The target was the acetolactate synthase small subunit from a Planctomycetota bacterium.

Target sequence: MAKIVPVVKVQDFIGQDVVARDLMLISVTCPPEKRPEMMALIEMFNGKVVDIAQKIVMVEIAGPESKIEAFIDACRPYGIKSMVRTGTVAMARQTRTKTEE

Starting antibody Fv, with VH and VL each numbered sequentially: VH: EVQLQESGPSLVKPSQTLSLTCSVTGDSITGQFWSWIRKFPGNKLEYMGYIFSERYTYYHPSLKSRISITRDTSKNQYYLQLNSVTTEDTATYYCARRFGIYWGQGTSVTVSS VL: DIVLTQSPATLSVTPGDSVSLSCRASQSVSDSIHWYQQKSHESPRLLIKYASELNSGIPSRFSGSGSGTDFTLSINSVETEDFGMYFCQQASPFSSTFGGGTKLEIK

All structures, and all judgments of whether binding rose, fell or held, were computed rather than measured.

## Variant 1: VH D27N, VL Y50L

Under VH D27N and VL Y50L, predicted affinity fell sharply. VL Tyr50, in CDR-L2, had hydrogen-bonded to target Asp73 and lain against Arg76, whereas VH Asp27 only grazed target Ser66. Leucine cannot make that hydrogen bond, a plausible cause, but the variant gave no reliable structure to inspect.

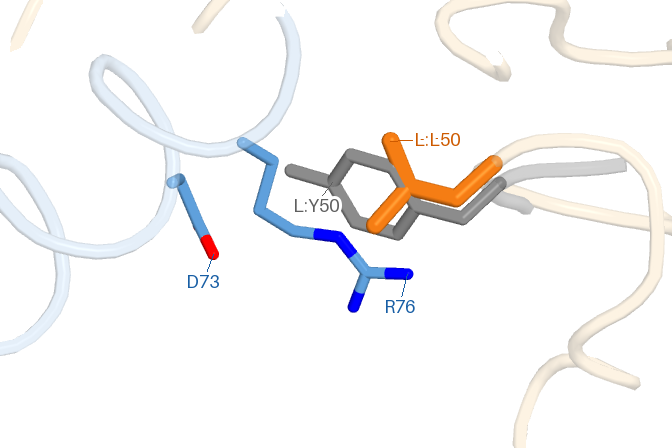
VL Y50L overlaid on the earlier pose, with the old side chain gray, the new one orange, and target Asp73 and Arg76 blue. Each close-up shows one of several predicted models, with close polar atoms joined by dashes; some don't hold up in repeat predictions, and the text doesn't count them.

## Variant 2: VH D27W, VL Y50I, VL P93S

The predicted effect of VH D27W with VL Y50I and P93S was strongly negative. VL Tyr50 again lost its ring and hydroxyl, and polar serine displaced a CDR-L3 proline that had rested on target Leu41 and Ala74. The complex could not be modelled with confidence, leaving each replacement's share unknown.

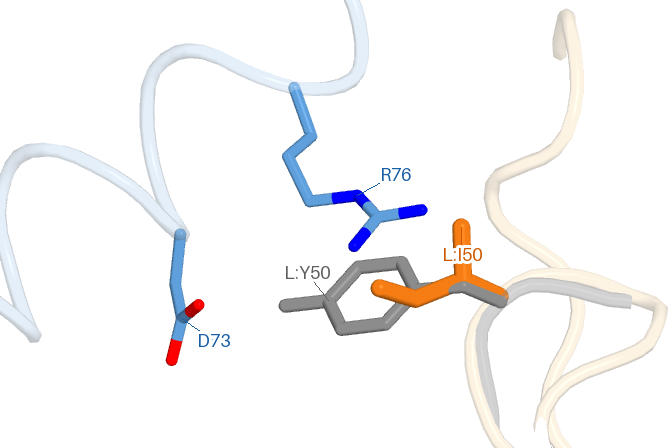
VL Y50I overlaid on the earlier pose, beside target Asp73 and Arg76.

## Variant 3: VL A91L, VL S92F

When VL A91L and S92F were applied, modelled binding strengthened greatly, and this variant became the incumbent, the design to beat. Both CDR-L3 positions had merely brushed target Pro77. VL Leu91 still did, but Phe92 settled against target Pro77 and Tyr78. Nearby, VL Pro93 traded target Ala74 for Tyr78, and VL Phe94 reached target Met44. Aromatic rings pack well against proline and tyrosine, which may explain the gain, though neither replacement was tested alone.

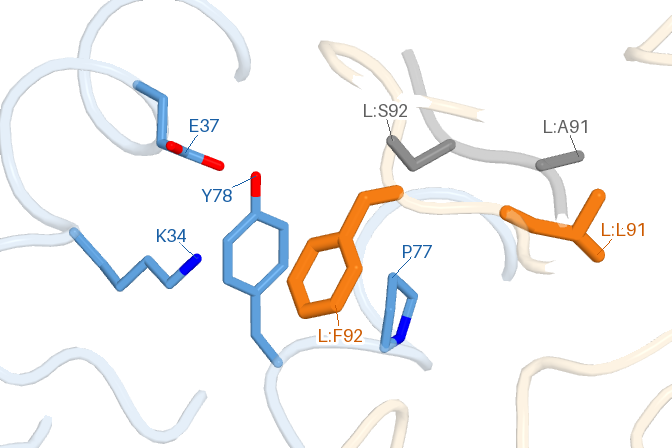
VL S92F and A91L with target Lys34, Glu37, Pro77 and Tyr78.

## Variant 4: VL F94I

What VL F94I did was greatly reduce predicted binding. The phenylalanine had spanned target Glu37, Leu41 and Met44, while isoleucine kept only Glu37. Hydrophobicity alone was apparently insufficient: the shorter, branched side chain seemed unable to cover this stretch of helix.

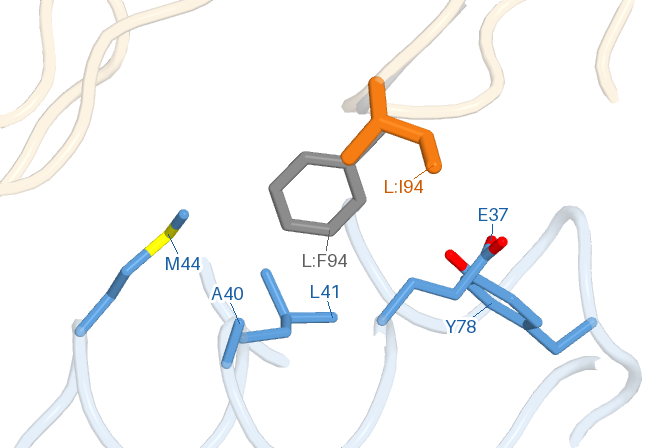
VL F94I with target Glu37, Leu41 and Met44.

## Variant 5: VH Y56F, VH R98Y, VL F94P

For VH Y56F and R98Y with VL F94P, the computed verdict was a strongly destabilized complex. The replacements removed the VH Tyr56 hydroxyl that bonded to target Glu43, the CDR-H3 charge that paired with target Asp73, and the VL Phe94 ring. Any of these losses could have mattered, and no dependable pose emerged.

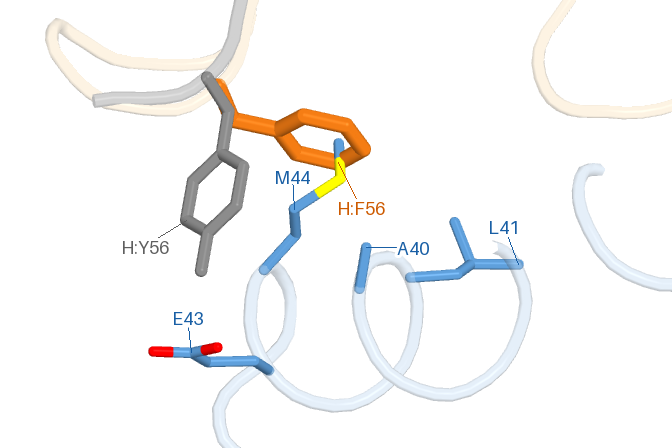
VH Y56F overlaid on the earlier pose, near target Glu43 and Met44.

## Variant 6: VL S30N

Under VL S30N, predicted affinity went up, making this the incumbent. Serine and asparagine both lay against target Pro77, but the hydrogen bond from this CDR-L1 position moved from the backbone of target Arg76 to that of Pro77. The longer amide side chain probably met the backbone at this helix end with better geometry.

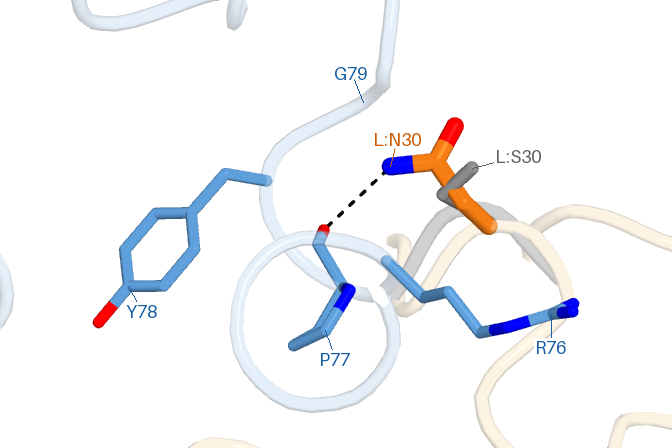
VL S30N with target Arg76, Pro77, Tyr78 and Gly79.

## Variant 7: VH T30D, VH G31N, VL S32A

The effect of VH T30D and G31N with VL S32A on computed binding was positive, and all three entered the incumbent. Neither VH position, both in CDR-H1, held a steady target contact before or after. VL Ala32 sat against target Arg76 and Pro77 as serine had, while VL Asn30 gained a hydrogen bond to the backbone of target Tyr78. The benefit may have been indirect, and cannot be assigned to one replacement.

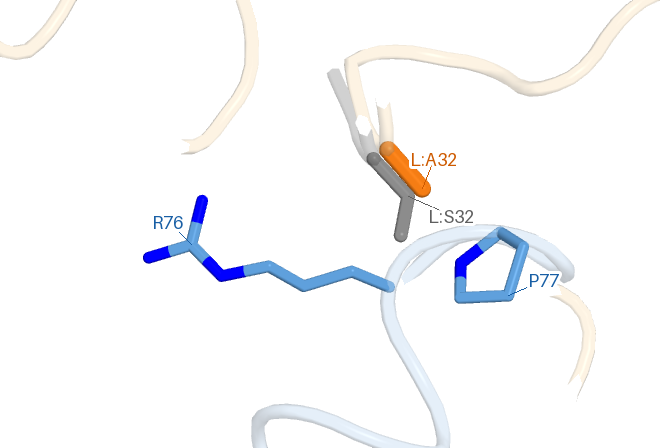
VL S32A with target Arg76 and Pro77.

## Variant 8: VH Y56R, VL Q27E, VL V29F

With VH Y56R and VL Q27E and V29F applied, binding was predicted to weaken greatly. VH Arg56 bonded to the backbone of target Glu43 and Met44, replacing tyrosine's bond to the Glu43 side chain. Both VL positions stayed peripheral, yet neighboring Asn30 exchanged its backbone bonds with target Pro77 and Tyr78 for one with Arg76. The bulkier VL Phe29 may have disturbed CDR-L1.

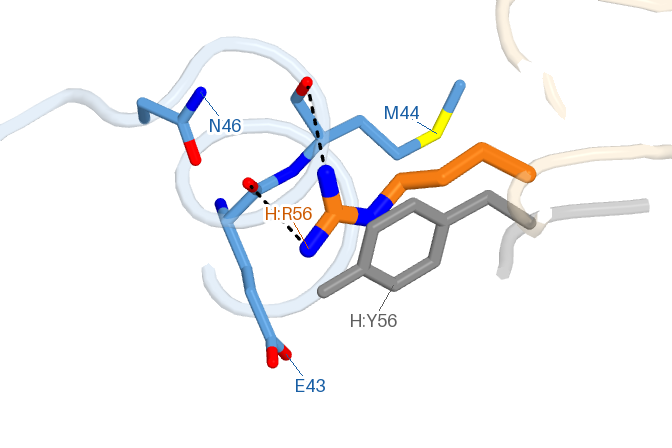
VH Y56R with target Glu43, Met44 and Asn46.

## Variant 9: VL L91M, VL P93L

What VL L91M and P93L did was cut predicted binding substantially. VL Met91, like leucine, only skimmed target Pro77. VL Leu93 touched target Met44 in place of proline's partners, Leu41 and Tyr78, and VL Asn30 again shifted its bonding to target Arg76. Proline restricts the backbone, so losing it may have reshaped CDR-L3.

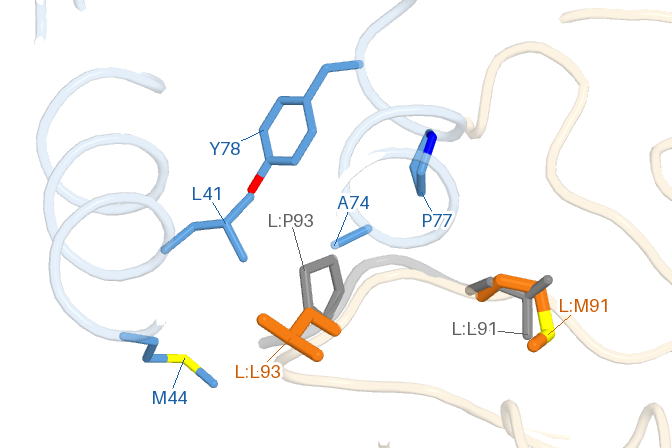
VL P93L and L91M with target Leu41, Met44, Pro77 and Tyr78.

## Variant 10: VH F52Y, VL A32M, VL P93M

VH F52Y with VL A32M and P93M was predicted to be strongly destabilizing for binding. The first two positions kept their partners, but VL Met93 lay on target Pro77 and Tyr78, leaving Leu41. The whole pose shifted, and VH Tyr56 lost its hydrogen bond to target Glu43. The long methionines may not have fitted where compact residues had sat.

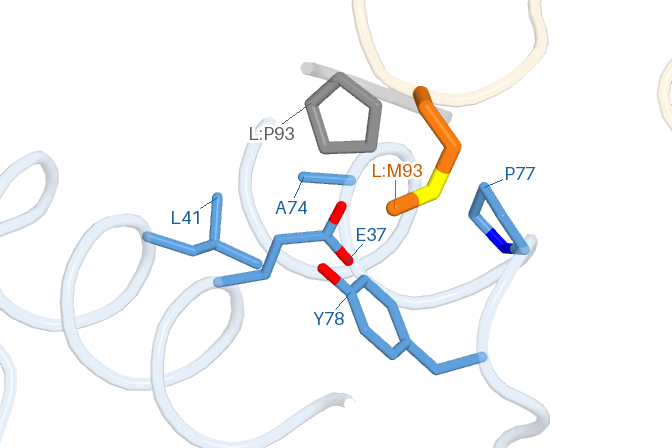
VL P93M with target Leu41, Pro77 and Tyr78.

## Variant 11: VH F52Y, VL A32S, VL L91P

Under VH F52Y with VL A32S and L91P, expected affinity went down. VH Tyr52 still covered target Met44 and Phe45, and VL Pro91 remained marginal. VL Ser32 gained a hydrogen bond to the backbone of target Pro77 but left Arg76, while VL Asn30 lost its packing on target Pro77 and its bond to Tyr78. The new hydrogen bond apparently did not repay the losses.

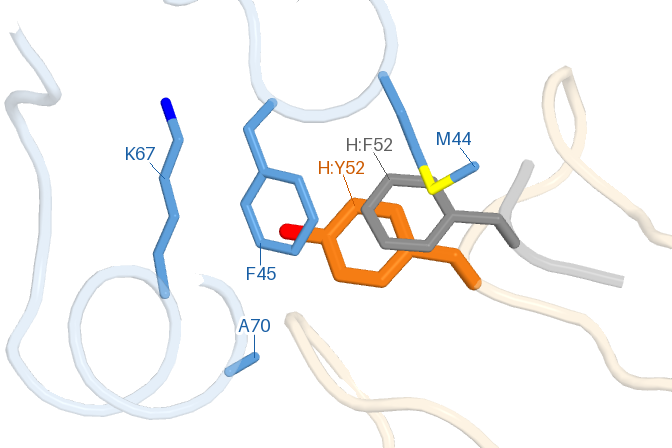
VH F52Y with target Met44, Phe45, Lys67 and Ala70.

## Variant 12: VH Y50I, VH F52V, VL P93F

The modelled effect of VH Y50I and F52V with VL P93F was heavily negative. In CDR-H2, Val52 kept target Met44 and Phe45, but Ile50 lost tyrosine's contact with Met44. VL Phe93 spread over target Leu41, Met44, Phe45 and Ala74, while VH Phe33 lost hold of Met44 and Ala74. The new ring may have competed for surface that VH already covered.

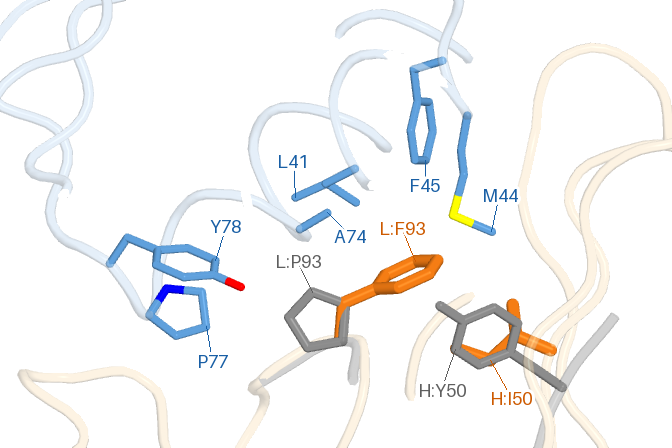
VL P93F and VH Y50I with target Leu41, Met44, Phe45 and Ala74.

## Variant 13: VH F33G

When VH F33G was applied, predicted binding weakened. This CDR-H1 ring had rested on target Met44, Phe45 and Ala74, and glycine made no lasting contact. As the only replacement, it showed that the phenylalanine contributed, probably by shielding that hydrophobic patch from water.

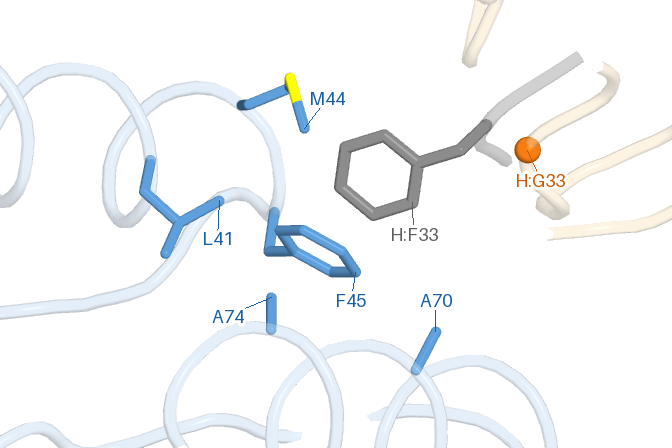
VH F33G with target Met44, Phe45 and Ala74.

## Variant 14: VH F33L, VL Q27F, VL D31L

Together, VH F33L and VL Q27F and D31L reduced computed binding severely. VH Leu33 scarcely reached target Met44, and VL Phe27, like glutamine, only grazed target Lys34. VL Leu31 lost aspartate's salt bridge to target Arg76 and made no steady contact instead. Lost packing and lost charge pairing probably both counted.

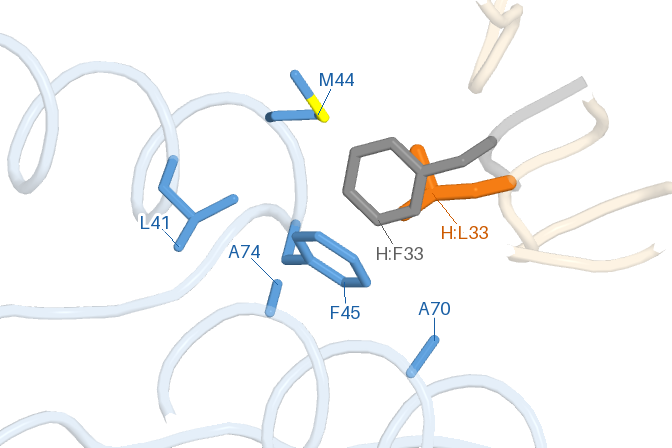
VH F33L with target Met44, Phe45 and Ala74.

## Variant 15: VL P93V

For VL P93V, the computed verdict was a large loss of binding. Valine held neither of proline's target partners, Leu41 and Tyr78, and VH Phe33, VH Tyr50 and VL Asn30 also lost contacts. Such widespread change from a similarly sized residue suggests that proline's backbone constraint helped seat the binder.

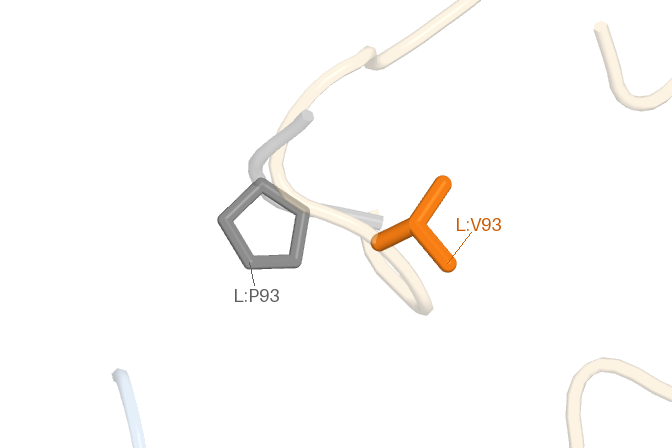
VL P93V with the old binder overlaid on the new pose and no target residue near enough to draw.

## Variant 16: VH Y56I, VL F94H

Under VH Y56I and VL F94H, predicted affinity dropped steeply. VH Ile56 kept target Met44 but neither bonded to nor rested on Glu43. VL His94 only skimmed target Glu37, Leu41 and Met44, which phenylalanine had covered along with Ala40. Its smaller, more polar ring probably suited this largely nonpolar surface poorly.

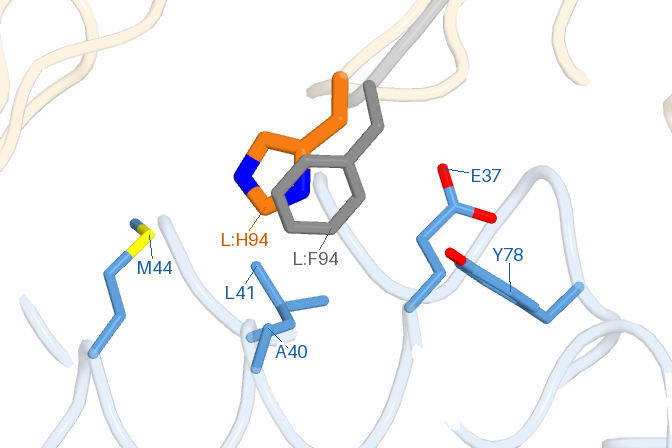
VL F94H with target Glu37, Ala40, Leu41 and Met44.

## What the predictions favor

The best design was variant 7, carrying VH T30D and G31N with VL S30N, S32A, A91L and S92F. It was predicted to bind far better than the starting Fv, with a confidently modelled interface.

Final sequence: VH: EVQLQESGPSLVKPSQTLSLTCSVTGDSIDNQFWSWIRKFPGNKLEYMGYIFSERYTYYHPSLKSRISITRDTSKNQYYLQLNSVTTEDTATYYCARRFGIYWGQGTSVTVSS VL: DIVLTQSPATLSVTPGDSVSLSCRASQSVNDAIHWYQQKSHESPRLLIKYASELNSGIPSRFSGSGSGTDFTLSINSVETEDFGMYFCQQLFPFSSTFGGGTKLEIK

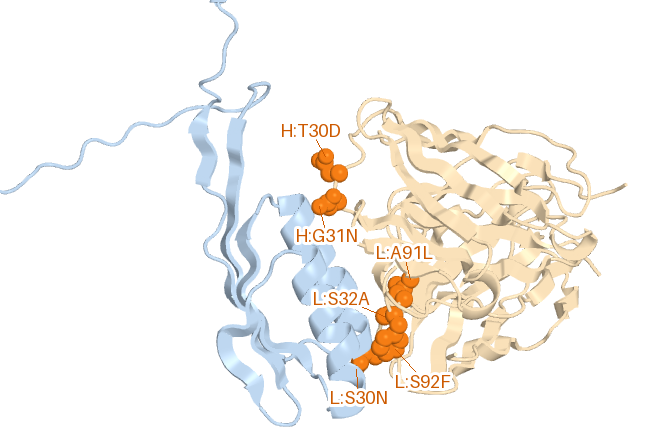
The final complex, with the target pale blue, the binder pale orange and side chains that differ from the start as orange spheres.

On the target's hydrophobic surface around Leu41, Met44, Phe45 and Ala74, the predictions favor aromatic cover. Single replacements supported VH Phe33 and VL Phe94, while VH Tyr50, Phe52 and Tyr56 were changed only alongside other positions. Around target Pro77 and Tyr78, they favor a ring at VL 92 (introduced with Leu91), proline at VL 93, a backbone-bonding amide at VL 30 and probably a small residue at VL 32.

The target's charged residues appear to want polar partners: VH Tyr56 for Glu43, VH Arg98 and VL Tyr50 for Asp73, and VL Asp31 for Arg76, although none was tested alone. The predictions argue against stripping those hydroxyls and charges, shrinking the central aromatic side chains, or replacing VL Pro93, even with a residue that touches more of the target.